The target is a DUF569 domain-containing protein from Aegilops tauschii subsp. strangulata.

Target sequence: MDRFYDEQYVRLRNRELDKYYLHADADGVGVSISQRRNSLNVAWRVHIYQGSCGPYLLLHSAAYGRYLAATATPAPALYHGFRAELRDYDHPEVPEIMWLDVRAGLGRGVLLLNAGDRYLRANGKYLRWNTGVTVESRDIENEKVSSMMRWIVEPIDLTERAPRIPDPIRGPPP

Starting nanobody, numbered sequentially along the chain: QVQLQESGGGLVQAGGSLRLSCAASGSTIKDMLVGWYRQAPGKQREFVAISYGSMIRYAGSVKGRFTISRDNAKNTVYLQMNSLEPEDTAVYYCNVLYGDDFYWGQGTQVTVSA

Folding the sequences together gives this model.
């Protein structure tokens, strides 16, 4: 089952780009996809909170202790959507870092819906920016979501190698 | 496959209330992302409300006046619309995301007179 549990460590594998995982980049800001399954850079700690609009989750990079964020920074020319980045925040109810896992029936993988109504998406391996990750709005005129917006939740087994991940931010302020 | 049928639209005076219903058939919708959208003449279709599990979100223009709810036993989604304004006049559409596919109802007209 593709479900998140509070305080869980996970890898997020793209459903369409098999063997590619959501990756926190070495500059501590960028987000991409990578085949390096055993890297700390593809490990994410999940925190689940109840907010004013219902439950949401935070995805906390094990490598850098920063949060997956949907930004308003446009993707490079010729690509649609906006960049996903790692951002520091001192409290959890900031829309940019608030995500919801949407299963929507029996399909494999989850959509990751940001509080800003955009979905996390990998770019295709056939594009020049082929490791890029964006957030994109649902196109109301299309009848389908992209399969590149689905992410398989792979739990990190505690017996493998426990990552050293900072404790989550708990309300204002730490 | 999911099929959606909206009902409950009509003509109402400003300040009035209506309750829209969206009956779903073909599959249960309890674990789906469901929502209401509307389209006024000459405008693009716009988001009104969405619900998934215990998550509920509203467009800023309707927050505090509209309430989305579900009755999973009846496989039905509702939109309670209070304090209606002429600007709320539109065709209202029910929407469900099931798997990777979006399903739309045929819409129900809501007209709010001054």
């Amino acid at each position: 089952m593709d479900r998140f549990y509070d305080e869980q460590y996970v890898r997020l594998r793209n459903r369409e780009l098999d063997k590619y995982y959501l990756h926190a980049d070495a500059d501590g800001v960028g987000v991409s996809i990578s085949q390096r399954r055993n890297s700390l850079n593809v490990a994410w700690r999940v925190h689940i909170y109840q907010g004013s609009c219902g439950p949401y989750l935070l995805l906390h990079s094990a490598a850098y202790g920063r949060y997956l964020a949907a930004t308003a920074t446009p993707a490079p020319a010729l690509y649609h959507g906006f960049r996903a980045e790692l951002r520091d925040y001192d409290h959890p109810e900031v829309p940019e870092i608030m995500w919801l896992d949407v299963r929507a029936g029996l399909g494999r993988g989850v959509l990751l819906l940001n509080a800003g109504d955009r979905y996390l998406r990998a770019n295709g391996k056939y594009l020049r920016w082929n490791t890029g990750v964006t957030v994109e709005s649902r196109d109301i005129e299309n009848e389908k979501v992209s399969s590149m917006m689905r992410w398989i939740v792979e739990p990190i087994d505690l017996t493998e190698r426990a990552p050293r991940i900072p404790d989550p931010i708990r309300g204002p302020p730490p | 496959q999911v099929q959606l049928q909206e009902s409950g639209g009509g003509l109402v005076q400003a300040g009035g209330s209506l309750r829209l219903s969206c009956a779903a058939s073909g599959s249960t919708i309890k674990d789906m992302l469901v929502g209401w959208y509307r389209q006024a003449p000459g405008k693009q279709r716009e988001f009104v409300a969405i619900s998934y599990g215990s998550m509920i979100r509203y467009a800023g223009s309707v927050k505090g006046r509209f309430t989305i709810s579900r009755d999973n036993a009846k496989n039905t989604v509702y939109l309670q619309m209070n304090s209606l304004e002429p600007e709320d006049t539109a065709v209202y559409y029910c929407n469900v995301l099931y798997g990777d596919d979006f399903y739309w109802g045929q819409g129900t007209q809501v007209t709010v007179s001054a």

All structures and binding outcomes here are computed predictions, with no experiment behind them.

## Variant 1: D31G and R57Y

In the starting binder, D31 in CDR1 grazes target A104 and G105, while R57 in CDR2 hydrogen-bonds to the target's A115 backbone and forms a salt bridge with D117. With D31G and R57Y, what follows is enhanced predicted binding, and this becomes the baseline.

G31 makes no steady contact. Y57 rests on target A115, and binder L33, Y37 and F47 gain packing, though CDR3 loses some polar contacts. Better packing may explain the gain, but neither mutation is isolated.

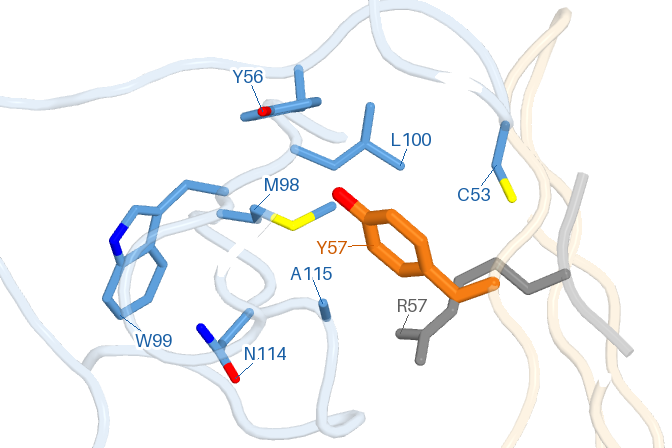
R57Y near target Y56, M98 and A115, with the old side chain gray, the new one orange and target residues blue. The close-ups each come from a single predicted structure, whose polar contacts are dashed; only those that persist from model to model count as bonds in the text.

## Variant 2: Y52R and Y57R

Binder Y52 in CDR2 lies against target L100 and V102 and hydrogen-bonds to the R103 backbone, while Y57 touches target A115. Y52R with Y57R is a large loss for predicted binding.

No reliable pose emerges. Since the starting binder accommodates R57, suspicion falls on Y52R, which brings charge to a hydrophobic patch.

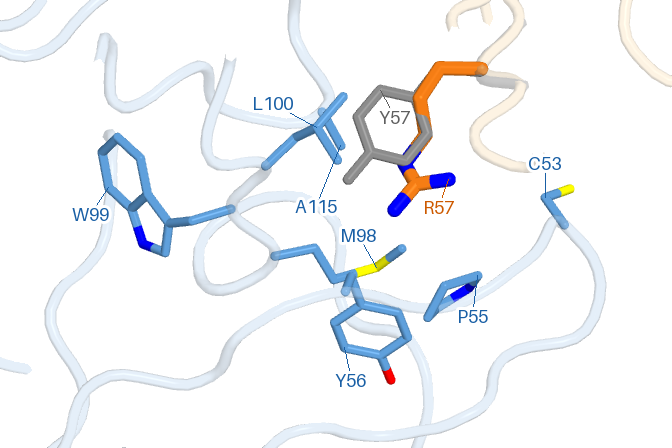
Y57R, overlaid on the earlier pose, near target Y56, M98 and A115.

## Variant 3: S54I and F102L

Binder S54 in CDR2 skims target C53, G54 and P55. F102 in CDR3 nestles among target Y119, R138 and E143 through V145. In the model, S54I with F102L appears to compromise binding severely.

I54 meets target P55, while L102 loses target Y119 and V145. Crowding at 54 or the missing aromatic ring could be responsible.

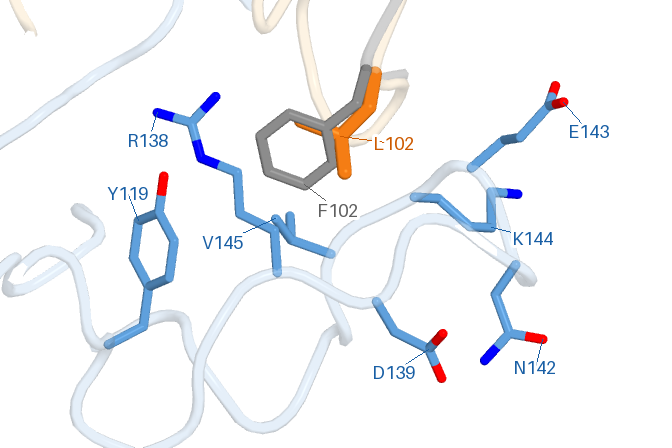
F102L beside target Y119, R138 and V145.

## Variant 4: M55F

Binder M55 in CDR2 touches target G54, P55 and L100. The M55F variant is predicted to engage the target more strongly than the baseline, and replaces it.

F55 keeps target G54 and L100 and trades P55 for C53 and Y56. Its broad ring probably fills this largely nonpolar surface better than flexible methionine does.

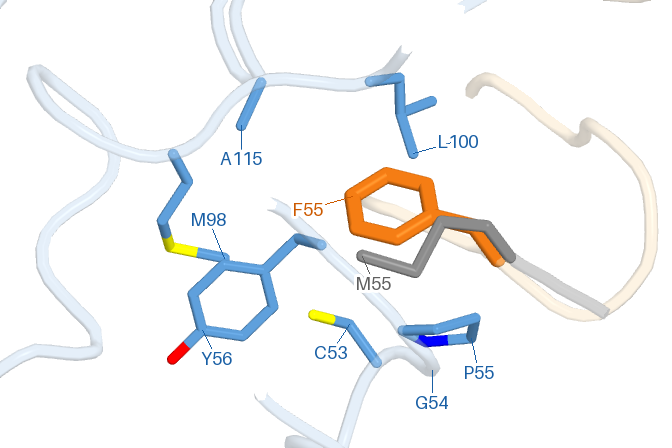
M55F among target C53, G54, Y56 and L100.

## Variant 5: M32L

Binder M32 in CDR1 has no lasting contact with the target. The computed effect of M32L on binding is essentially null, so M32 stays.

Leucine also finds no partner, which likely explains the indifference.

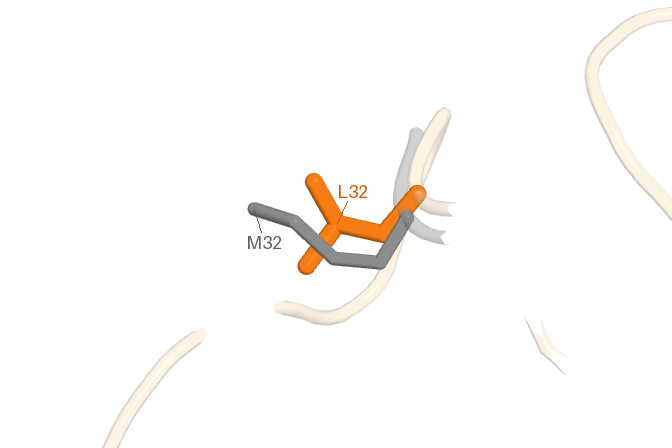
M32L, with no target residue close enough to draw.

## Variant 6: G99L

Binder G99 in CDR3 shares a backbone hydrogen bond with target G105. G99L leaves predicted affinity about as it is and is not kept.

L99 preserves that bond, which needs no side chain, and its added packing against G105 apparently contributes little.

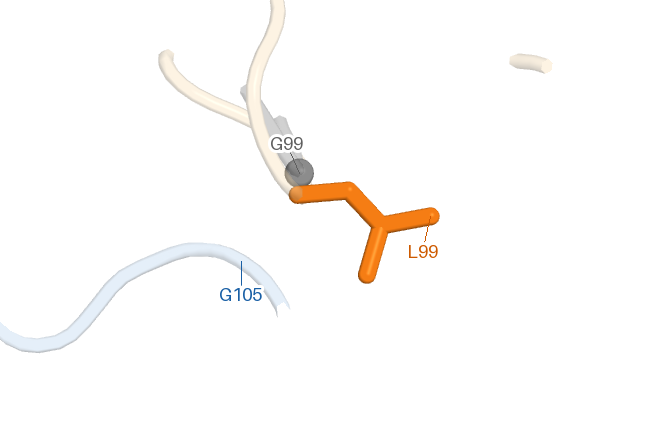
G99L next to target G105.

## Variant 7: L33F and S54L

Binder L33 in CDR1 sits against target V102 and L113, and S54 lightly brushes the target around P55. Introducing L33F and S54L brings a severe impairment of predicted binding.

F33 keeps its partners and adds target R138, while L54 reaches target P55. These extra contacts do not explain the loss, though the larger side chains may fit poorly.

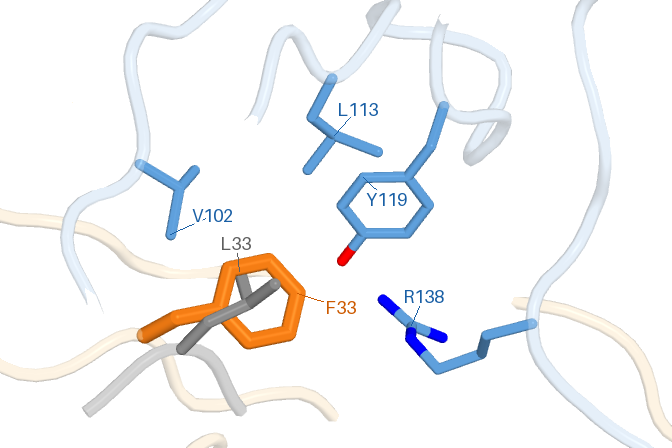
L33F near target V102, L113 and R138.

## Variant 8: L33N

Binder L33 again starts against target V102 and L113. L33N is a large loss for modelled binding.

N33 only grazes those residues, and binder L97 loses target V145. Asparagine is close to leucine in size, but its polar amide is probably a poor match for this hydrophobic patch.

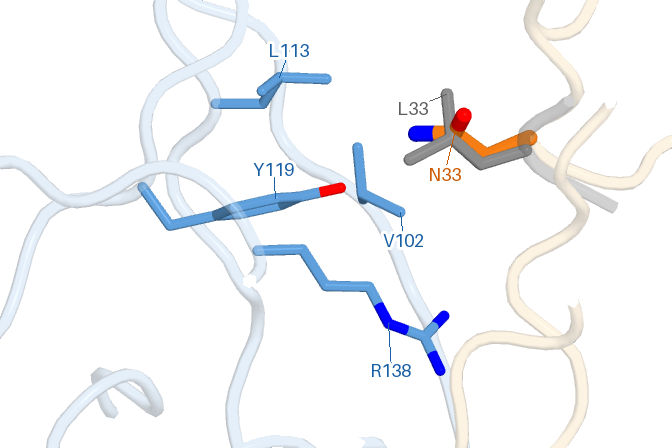
L33N near target V102, L113 and Y119.

## Variant 9: S54W and N95E

Binder S54 makes glancing contact around target P55, as N95 in CDR3 does with target R138. S54W with N95E appears to compromise predicted binding badly.

W54 gains no firm contact. E95 forms a salt bridge with target R138, but binder Y37 loses its hydrogen bond to target D117. The new charge may disturb that polar network, or tryptophan may be too bulky.

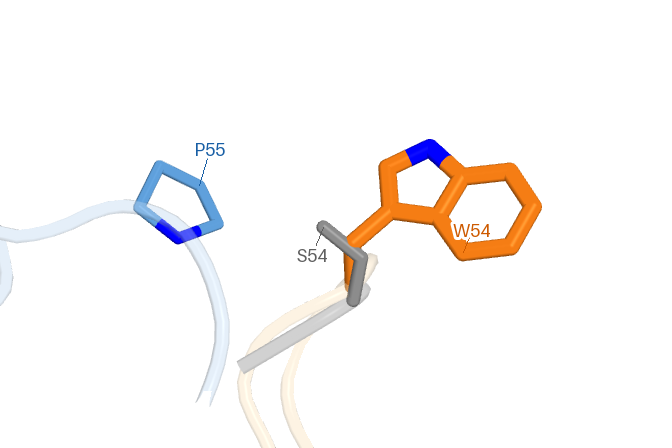
S54W beside target P55.

## Variant 10: T28S and D101V

Binder T28 in CDR1 has no steady partner, while D101 in CDR3 forms a salt bridge with target K144. With T28S and D101V, the binder is expected to engage more strongly than the baseline, and both mutations carry forward.

S28 remains uninvolved. V101 leans on target E143, and binder D100 now packs against target K144. Location suggests D101V matters more, although it is not tested alone. An exposed salt bridge can be worth little because water competes for both charges.

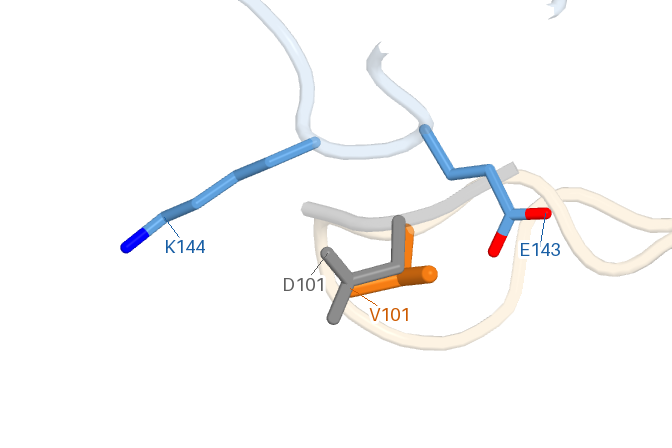
D101V beside target E143 and K144.

## Variant 11: Y52L and D100N

Binder Y52 contacts target L100, V102 and R103. D100 in CDR3 touches target K144, bonds backbone to backbone with V145 and forms a salt bridge with R150. The computed effect of Y52L with D100N on binding is strongly unfavorable.

The pose shifts, and neither new residue holds a steady contact. Removing both ring and charge plausibly releases two anchors, whose shares cannot be separated here.

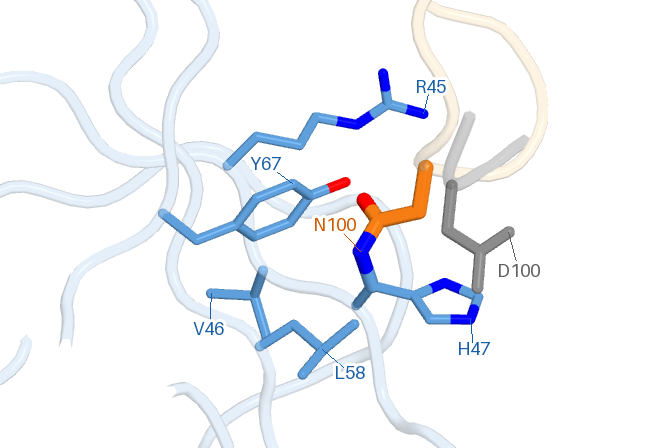
D100N, with the old binder overlaid on the new pose, near target R45, H47 and Y67.

## Variant 12: G99D and F102I

Binder G99 bonds to the target's G105 backbone, and F102 lies against target Y119, R138 and V145. G99D with F102I weakens predicted affinity.

D99 loses its hydrogen bond. I102 retains target R138 and a backbone bond to E143 but, like leucine earlier, misses Y119 and V145. Either mutation could account for the decline.

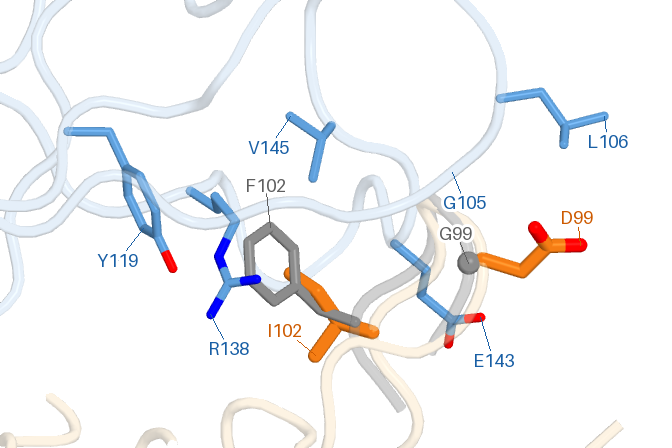
F102I and G99D near target G105, Y119, R138 and V145.

## Variant 13: F55Q and I56L

Binder F55 covers target C53, G54, Y56, M98 and L100, while neighboring I56 shares a backbone hydrogen bond with target C53. After F55Q and I56L, predicted binding is impaired.

L56 keeps its bond. Q55 hydrogen-bonds to the target's P55 backbone but gives up C53, Y56 and M98. The new bond probably cannot repay the lost aromatic packing, though I56L may also contribute.

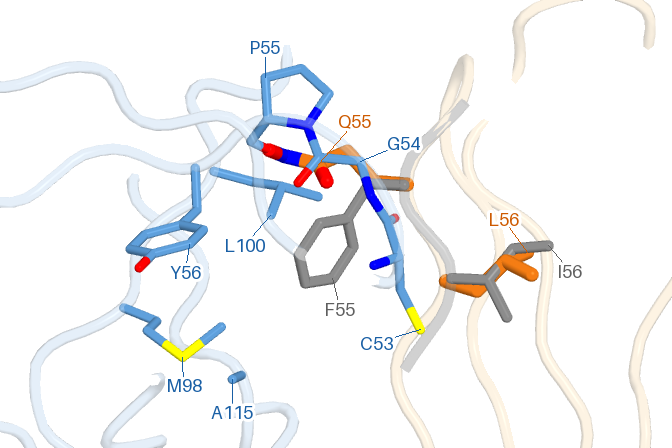
F55Q and I56L near target C53, P55, Y56 and L100.

## Variant 14: L33F

Binder L33 spans target V102 and L113. On its own, L33F is a loss for predicted binding.

F33 keeps L113 but not V102, and binder N95 loses packing with target R138, suggesting that the ring fits awkwardly. The steeper drop in variant 7 hints that S54L adds harm, although the baselines differ.

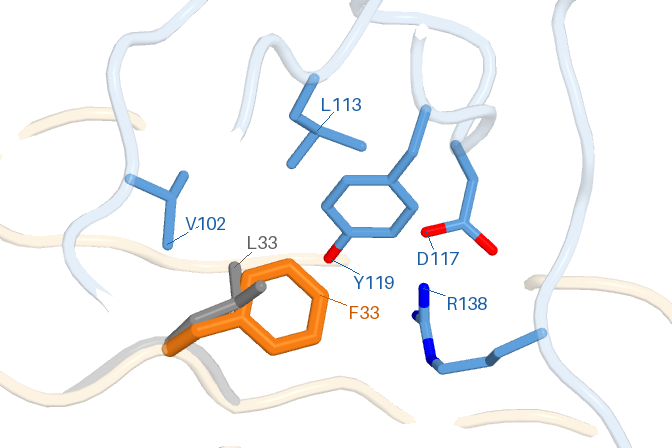
L33F among target V102, L113, Y119 and R138.

## Variant 15: S54G

Binder S54 sits at the fringe of target C53, G54 and P55. In the model, S54G appears neutral for binding, so serine stays.

Glycine makes the same faint contacts, suggesting that the serine hydroxyl is dispensable.

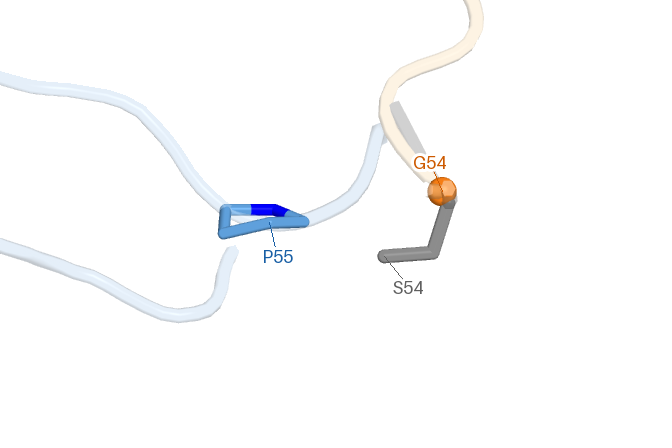
S54G beside target P55.

## Variant 16: D100Q

Binder D100 contacts target K144 and V145 and pairs its charge with R150. The D100Q variant is predicted to engage far less strongly than the baseline.

The binder can no longer be placed with confidence. Glutamine is longer and uncharged, so a poorer fit and the missing salt bridge are plausible causes.

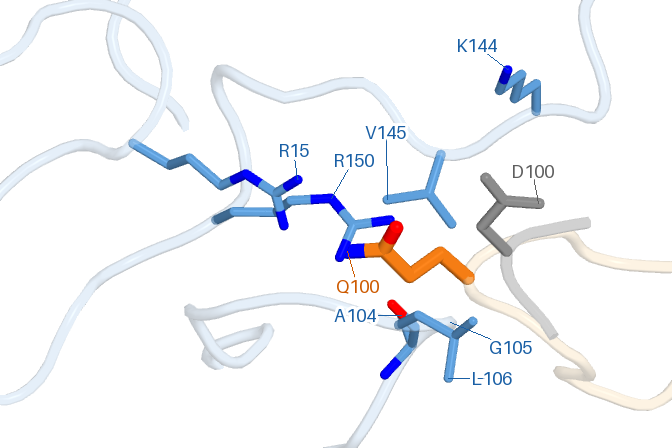
D100Q, overlaid on the earlier pose, near target K144, V145 and R150.

## What the target wants

The best design is variant 10, which carries T28S, D31G, M55F, R57Y and D101V. It has a confidently modelled interface and is predicted to bind far better than the starting nanobody.

Final sequence: QVQLQESGGGLVQAGGSLRLSCAASGSSIKGMLVGWYRQAPGKQREFVAISYGSFIYYAGSVKGRFTISRDNAKNTVYLQMNSLEPEDTAVYYCNVLYGDVFYWGQGTQVTVSA

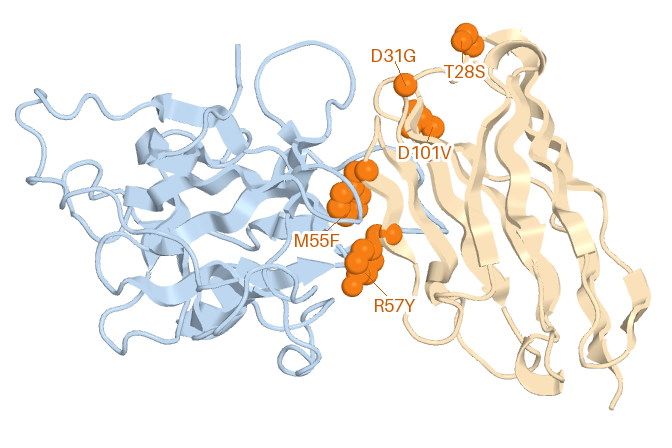
The final complex, with the target pale blue, the binder pale orange and side chains that differ from the start as orange spheres.

The predictions favor nonpolar packing over the target's M98, L100, V102 and L113, supplied by binder L33 and the aromatic Y52, F55 and Y57. In CDR3, they favor a short acidic side chain at 100, facing target R150, and phenylalanine at 102, spanning target Y119, R138 and V145. Single mutations support L33, F55 and D100, whereas the other preferences rest on paired changes. Binder framework residues Y37, R45, F47 and W104 also contact the target, but their alternatives are untested.

Binder position 54 tolerates serine or glycine, 99 tolerates leucine with its backbone bond intact, and 101 does not need a charge. The predictions argue against asparagine or phenylalanine at 33 and against neutral amides at 100. More tentatively, they disfavor bulk at 54 and removing the rings at 52, 55 or 102.